Editing a nanobody against ribosomal protein bS16

The target was bS16, a protein of the small ribosomal subunit, from Spirochaetota: MVKIRLKRFGTKKRPYYRIVVAESRNPRDGRVLDEVGLYHPIEKDPEKQIVVKEEQVREWLKRGAQPSETVKRLLNKKNITVK

The starting binder was a nanobody of 126 residues: DVQLVESGGGLVQAGGSLRVSCAASGRTFSKLLIGWFRQAPGKEREFVAAILIDLDVRYYADSVKGRFTISRDSAKNTVYLQMNSLKPEDTAVYYCAADPRRNPPGYDEAEEYDYWGQGTQVTVSS

Co-folded model of the target and the binder:
Amino acid sequence: MVKIRLKRFGTKKRPYYRIVVAESRNPRDGRVLDEVGLYHPIEKDPEKQIVVKEEQVREWLKRGAQPSETVKRLLNKKNITVK
Amino acid sequence: DVQLVESGGGLVQAGGSLRVSCAASGRTFSKLLIGWFRQAPGKEREFVAAILIDLDVRYYADSVKGRFTISRDSAKNTVYLQMNSLKPEDTAVYYCAADPRRNPPGYDEAEEYDYWGQGTQVTVSS
Repeated sequence: MVKIRLKRFGTKKRPYYRIVVAESRNPRDGRVLDEVGLYHPIEKDPEKQIVVKEEQVREWLKRGAQPSETVKRLLNKKNITVK
Repeated sequence: DVQLVESGGGLVQAGGSLRVSCAASGRTFSKLLIGWFRQAPGKEREFVAAILIDLDVRYYADSVKGRFTISRDSAKNTVYLQMNSLKPEDTAVYYCAADPRRNPPGYDEAEEYDYWGQGTQVTVSS
């Protein structure tokens, strides 16, 4: 199954995330197929807090990739509606 | 294992424009955060601009915002810094730096960059 999820980077005090597409039998060690965005939760500029490669994300969704609940919320904030 | 080569520095009159370039090799270009820093004589190294290559997220110091534009040409593995409306206080050696960890929270901190070029001199005369 192909999932769209956050992958954590940065430090304990300064985390950031990449939005990744992964083939996962084990979410922790799943192979990353694509990197399609960034989520930087402490960034104050809203245009830089969530950055998404919209065309690539829409293509993965069309191919049946399943976004996590958190990724769904981030995509909806960027007007990429996922229910 | 990232090699960075700056070019395009020189002498320019105040109000003029200059473009400096940073050619990167040794790692996949799209997996880099590339920054520009500058150092004037007797001063500490100062952040200028940075770009997260794969997402084209661009950052600027307040002192250059609106005058400088960072960009990339992935076909040439090159980052550009277009400097417009140049002032004498922009005079410095400009350094290109790379962070393969792509750490956006530290984009303006020189110590977060592992690889550095040799620098290119930019001199703005009045």

The site lay largely on the target's strands, which supplied Tyr16, Arg18, Glu35, Gly37, Leu38, His40 and Val51. Loops added Arg14, Ile42, Glu43 and Lys53, and a helix added Lys48. The nanobody reached this surface with two loops, CDR2 on the side of Lys48 and Val51, and CDR3 on the side of Arg14 and Tyr16. Residues are numbered sequentially along each chain, without an antibody numbering scheme.

All the structures and outcomes here were computed, and none was measured. Each mutant was made from the best design so far, which I will call the baseline, and was compared with it.

Mutant 1. We began in CDR2 with p.Tyr59Glu. The binder's tyrosine had rested against Lys48 of the target. After the edit, the binder was predicted to lose affinity, and the baseline stood. The mutant had no reliable docked structure. Glutamate might seem a natural partner for lysine, but a lysine also has a long hydrocarbon stem, and an aromatic ring may have suited that stem better.

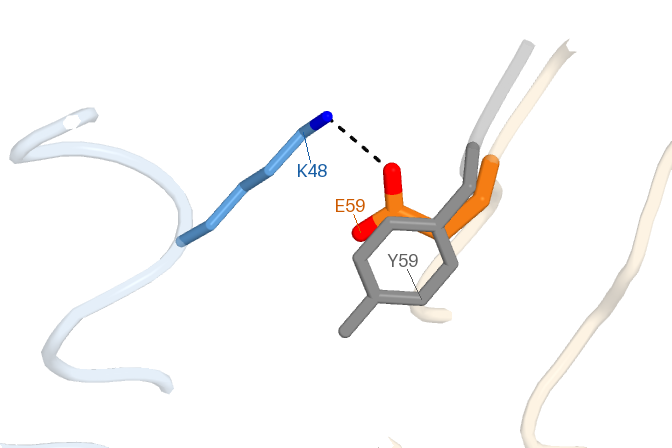
The p.Tyr59Glu edit is shown beside target Lys48, with the old side chain in gray, the new one in orange and target residues in blue. Each close-up shows one of several predicted models, with close polar atoms joined by dashes; the description keeps to bonds found in a majority of the models.

Mutant 2. Next came p.Arg101Lys/p.Pro104Ile/p.Glu111Lys, all in CDR3. Arg101 had made a backbone hydrogen bond to the target's Tyr16, Pro104 had lain against Tyr16 and Leu38, and Glu111 had no lasting contact. The computed verdict was a large improvement, and this became the baseline. Lys101 now made a backbone hydrogen bond to target Arg18, Ile104 sat against Tyr16 and His40, and Lys111 stayed clear of the target. Elsewhere, the binder's Asp54 gave up its salt bridge with Arg18. The loop may have found a better seat, but this comparison alone could not divide the credit among the edits.

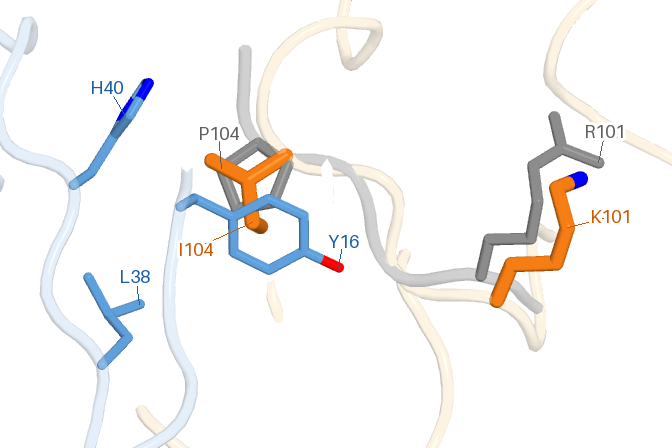
The p.Pro104Ile and p.Arg101Lys edits are shown with target Tyr16, Leu38 and His40.

Mutant 3. The edit p.Leu52Ile changed a CDR2 residue that only grazed the target's Leu38. It made predicted binding far weaker, and we kept the baseline. No convincing complex emerged, and so faint a contact did not explain the loss. Isoleucine branches closer to the backbone than leucine does, which might have disturbed the shape of the loop.

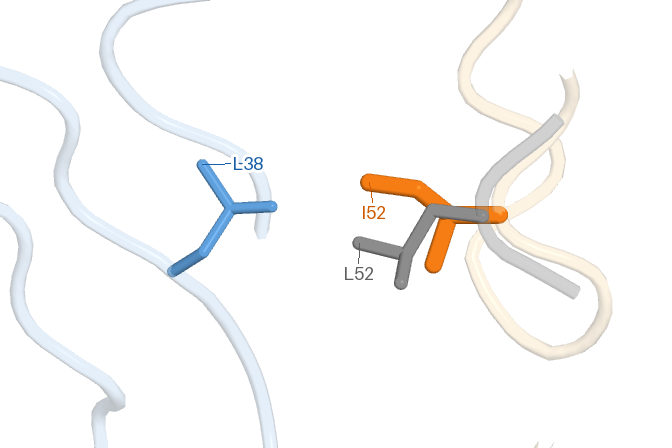
The p.Leu52Ile edit is shown near target Leu38.

Mutant 4. This one combined p.Asp54Glu/p.Val57Phe/p.Asn103Leu. In the baseline, Asp54 formed a salt bridge with the target's Lys53, Val57 nestled against Lys48 and Val51, and Asn103 brushed Tyr16. Taken together, the edits appeared to disfavor binding strongly in the model, and none was kept. The binder could not be placed with confidence. Both CDR2 edits lengthened or enlarged a side chain already in contact, so crowding was plausible, though no single edit could be blamed from this result.

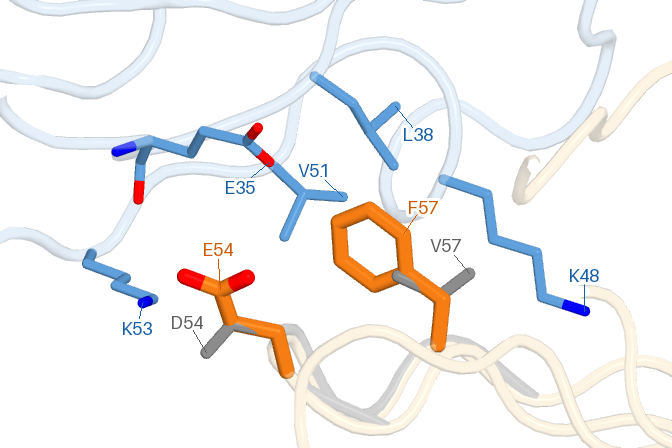
The p.Val57Phe and p.Asp54Glu edits are laid onto the baseline's pose, with target Glu35, Leu38, Lys48, Val51 and Lys53.

Mutant 5. With p.Ile104Pro, a CDR3 position returned to its starting residue. The isoleucine had been in contact with the target's Tyr16 and His40. Swapping proline back in left a weaker predicted binder, so isoleucine stayed. Proline again lay on Tyr16 and Leu38, without the His40 contact. This isolated one edit from mutant 2 and suggested that Ile104 had earned part of that gain, perhaps because its branched hydrophobic side chain fitted the two target rings better.

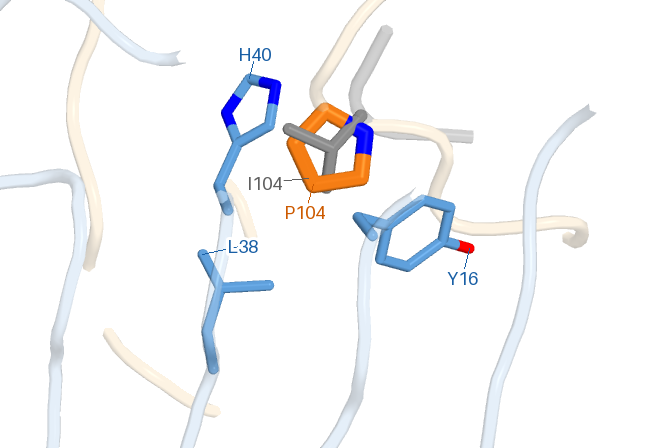
The p.Ile104Pro edit is shown with target Tyr16, Leu38 and His40.

Mutant 6. The edit p.Arg102Lys kept a positive charge in CDR3. The arginine had formed a salt bridge with the target's Glu35 and a backbone hydrogen bond to Tyr16, and had lain against Arg18 despite their like charges. By the prediction, the mutant probably held the target less tightly, and it was set aside. Lysine kept all those contacts and even added a backbone hydrogen bond to Arg18, so the contacts did not account for the result. Arginine's flat guanidinium group can stack on another arginine while pairing with a carboxylate, which lysine may have imitated poorly.

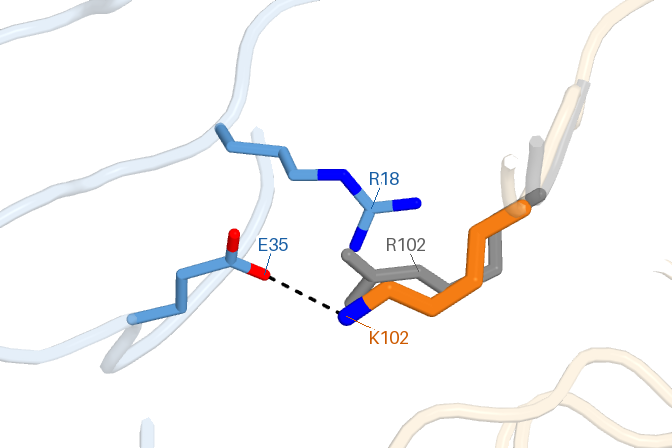
The p.Arg102Lys edit is shown with target Arg18 and Glu35.

Mutant 7. Back in CDR2, p.Leu55Ala shortened a side chain that had fitted among the target's Gly37, Leu38, Val51 and Lys53. The model showed a large loss of affinity, and the baseline remained. It offered no dependable binding pose. Glycine leaves room on a protein surface, and here the neighbors lined that room with hydrocarbon. Leucine probably filled a space that alanine's methyl group could not.

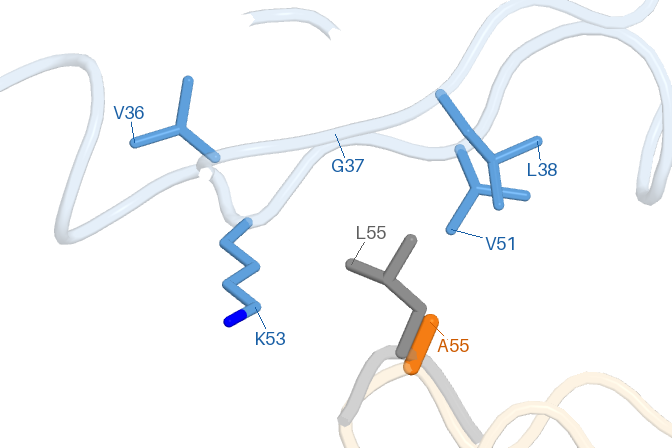
The p.Leu55Ala edit is shown with target Val36, Gly37, Leu38, Val51 and Lys53.

Mutant 8. The edit p.Tyr59Val put a small hydrophobic residue in place of the binder's ring that leaned on target Lys48. The prediction was for greatly weakened binding, and tyrosine was retained. The docking was again uncertain. Like the glutamate before it, valine lacked a broad aromatic face, and it may also have been too short to reach the lysine.

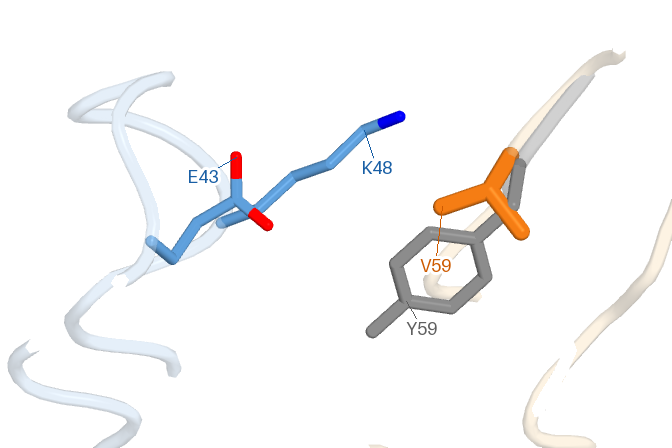
The p.Tyr59Val edit is laid onto the baseline's pose, with target Glu43 and Lys48.

Mutant 9. In CDR3, p.Glu109Arg reversed the charge of a residue that had formed a salt bridge with the target's Arg14. It made computed binding weaker, and the edit was dropped. The new arginine sat close to Arg14, positive beside positive, and the binder's Lys101 lost its backbone hydrogen bond to Arg18. Trading attraction for repulsion was the likely cause, with effects that seemed to spread along the loop.

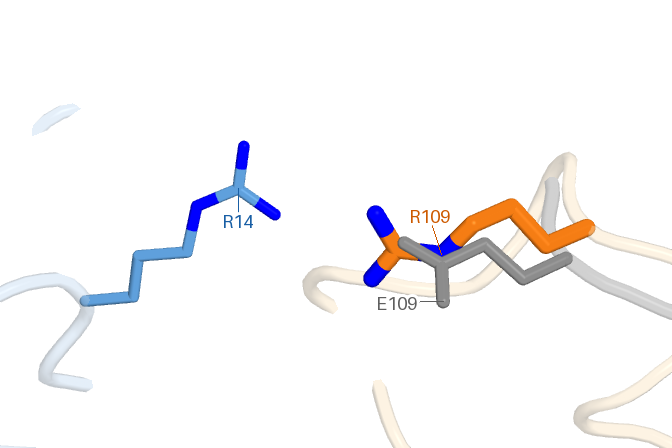
The p.Glu109Arg edit is shown with target Arg14.

Mutant 10. With p.Leu52Pro we revisited the CDR2 leucine at the fringe of target Leu38. Taken on its own, the edit appeared to disfavor predicted binding heavily, and the baseline held. No trustworthy complex was found. Proline and isoleucine both restrict the backbone more than leucine does, so the two results fitted the idea that Leu52 mattered by shaping the loop. That remained an inference.

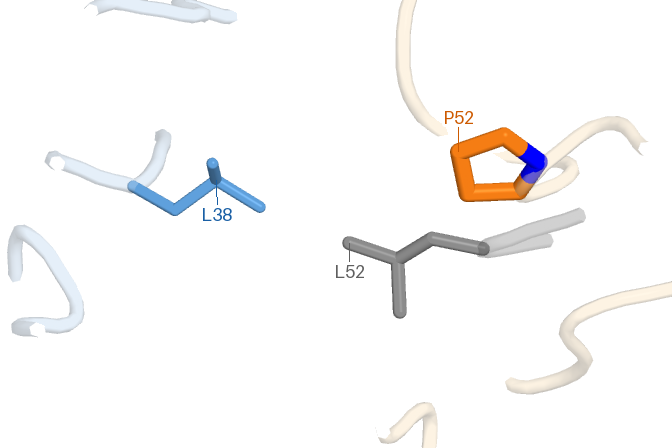
The p.Leu52Pro edit is shown near target Leu38.

Mutant 11. The edit p.Arg102Gly removed the binder's side chain that paired with target Glu35 and lay along Arg18. Swapping in glycine was expected to leave a weaker binder, and arginine stayed. The backbone hydrogen bond to Tyr16 survived, but the salt bridge and the packing were gone, as was the bond from the binder's Lys101 to Arg18. Since lysine had also fallen short, this position seemed to benefit from arginine's shape as well as its charge.

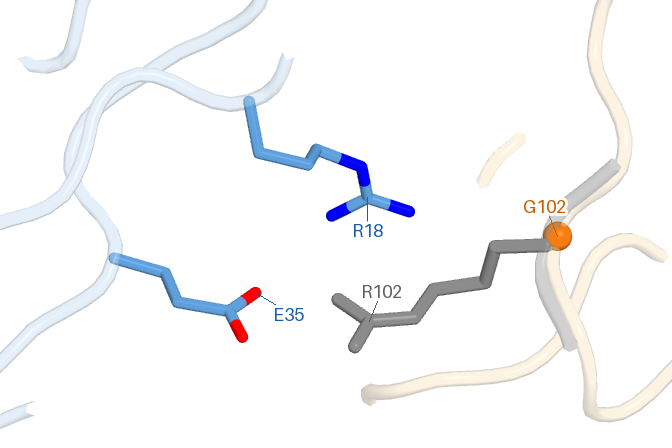
The p.Arg102Gly edit is shown with target Arg18 and Glu35.

Mutant 12. Here p.Val57Phe was tried by itself, replacing the CDR2 valine that sat against the target's Lys48 and Val51. In the model, the mutant probably bound far less tightly, and it was not kept. It had no well-defined position on the target. The ring was presumably too bulky for a space that suited valine. This edit could therefore have sufficed for the result of mutant 4, which left the other two edits there unjudged.

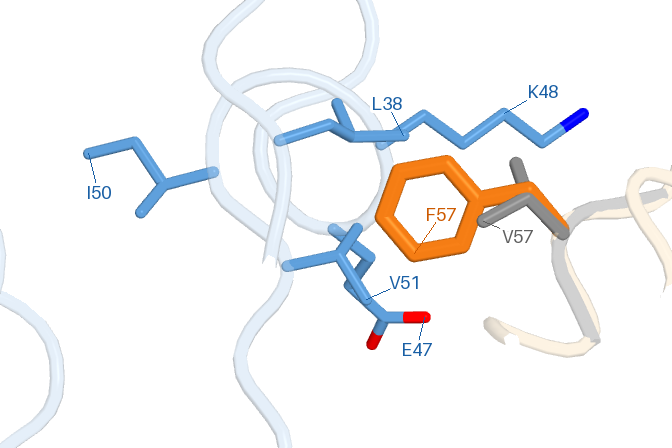
The p.Val57Phe edit is laid onto the baseline's pose, with target Leu38, Glu47, Lys48, Ile50 and Val51.

Mutant 13. Both loops changed in p.Leu55Asp/p.Ile104Asn/p.Pro105Ser. Leu55 had occupied the target's patch of Gly37, Leu38, Val51 and Lys53, while Ile104 had touched Tyr16 and His40, and Pro105 had touched Arg14 and Tyr16. After these edits, predicted affinity fell steeply, and the baseline was unchanged. The model could not settle on a complex. Each edit made a nonpolar contact residue polar or charged. Burying aspartate where even alanine had fared badly was a plausible cost, but the effects could not be separated.

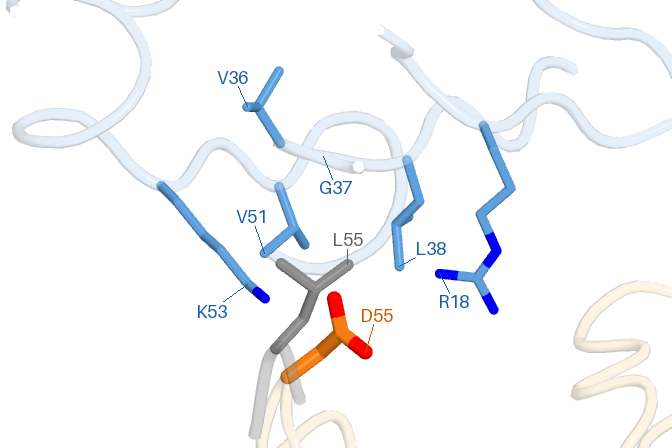
The p.Leu55Asp edit is shown with target Arg18, Val36, Gly37, Leu38, Val51 and Lys53.

Mutant 14. The edit p.Tyr59Leu offered the target's Lys48 a larger aliphatic neighbor than valine, again in place of the binder's tyrosine. Binding was computed to be much weaker, so tyrosine remained. Once more there was no credible docked structure. Glutamate, valine and leucine had all done worse, suggesting that neither opposite charge nor hydrophobicity could stand in for the ring, whether it served the contact or the nanobody's own structure.

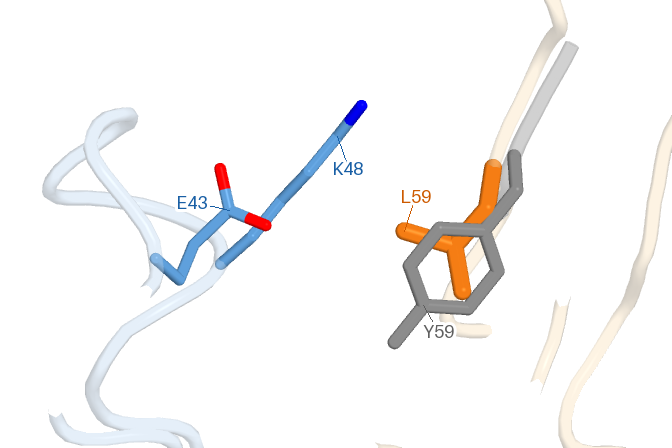
The p.Tyr59Leu edit is shown with target Glu43 and Lys48.

Mutant 15. In CDR3, p.Asp108Tyr replaced a residue that had no persistent contact with the target. It made predicted binding stronger, and the mutant became the baseline. The tyrosine just brushed the target's Arg14, while the binder's Arg102 stopped packing against Arg18. An aromatic ring can interact favorably with arginine, but so light a touch did not really explain the gain.

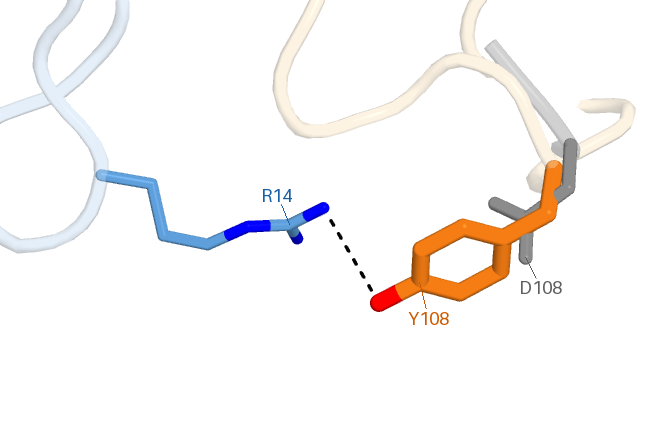
The p.Asp108Tyr edit is shown with target Arg14.

Mutant 16. The edit p.Pro105Glu also lay in CDR3. In this baseline, the proline made a backbone hydrogen bond to the target's Arg14 and rested on Arg14, Tyr16 and His40. Taken on its own, the edit appeared to favor computed binding, and it was carried forward. Glutamate still lay against Arg14 and Tyr16, and it formed a salt bridge with Arg14 and a hydrogen bond to His40. The binder's Ile104 gained contact with Leu38, although Glu109 lost its bridge to Arg14 and Tyr59 no longer packed on Lys48. Glu105 seemed to have taken over the pairing with Arg14, using its stem for packing and its tip for polar bonds.

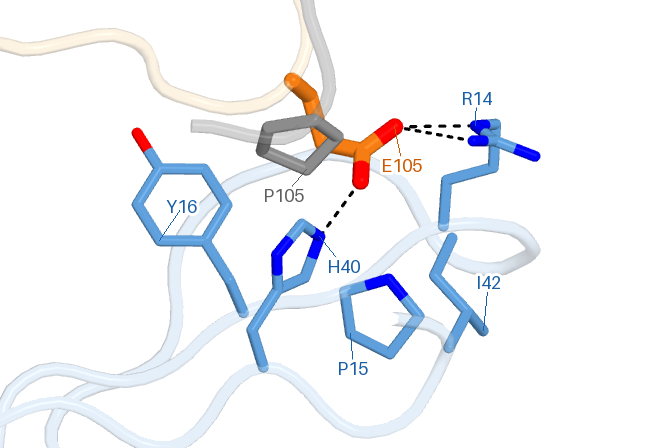
The p.Pro105Glu edit is shown with target Arg14, Pro15, Tyr16, His40 and Ile42.

That mutant was the best design overall, carrying p.Arg101Lys/p.Pro104Ile/p.Pro105Glu/p.Asp108Tyr/p.Glu111Lys. It was predicted to bind far better than the starting nanobody, with a confidently modelled interface.

Its sequence was: DVQLVESGGGLVQAGGSLRVSCAASGRTFSKLLIGWFRQAPGKEREFVAAILIDLDVRYYADSVKGRFTISRDSAKNTVYLQMNSLKPEDTAVYYCAADPKRNIEGYYEAKEYDYWGQGTQVTVSS

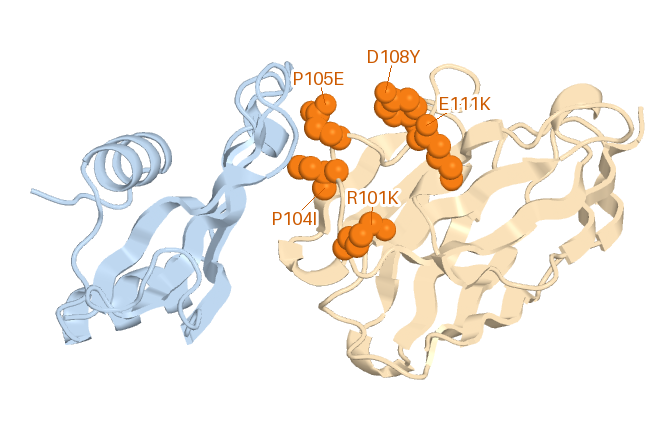
The whole final complex is shown with the target in pale blue, the binder in pale orange and the side chains that differ from the start as orange spheres.

So what did this target want from a binder? In CDR2, the predictions favored closely fitted hydrophobic side chains: leucine at 55 for the target's patch around Gly37 and Leu38, and a compact valine at 57 against Lys48 and Val51. Beside them, the binder's Asp54 paired with target Lys53, and Arg58 made a backbone hydrogen bond to Lys48, though neither was tested alone. Leu52 and Tyr59 were best left in place, despite showing little direct contact in the final model.

In CDR3, the predictions favored arginine at 102 for the target's Glu35, isoleucine at 104 against Tyr16, Leu38 and His40, and glutamate at 105 for Arg14 and His40. Lys101 contributed a backbone hydrogen bond to target Arg18, and tyrosine was preferred to aspartate at 108 for reasons that stayed unclear. The predictions argued against shrinking binder position 55, adding bulk at 57, removing the ring at 59 or putting a positive charge at 109 beside the target's Arg14. They also cautioned against trusting conservative swaps, since isoleucine for Leu52 and lysine for Arg102 both lowered the expected affinity.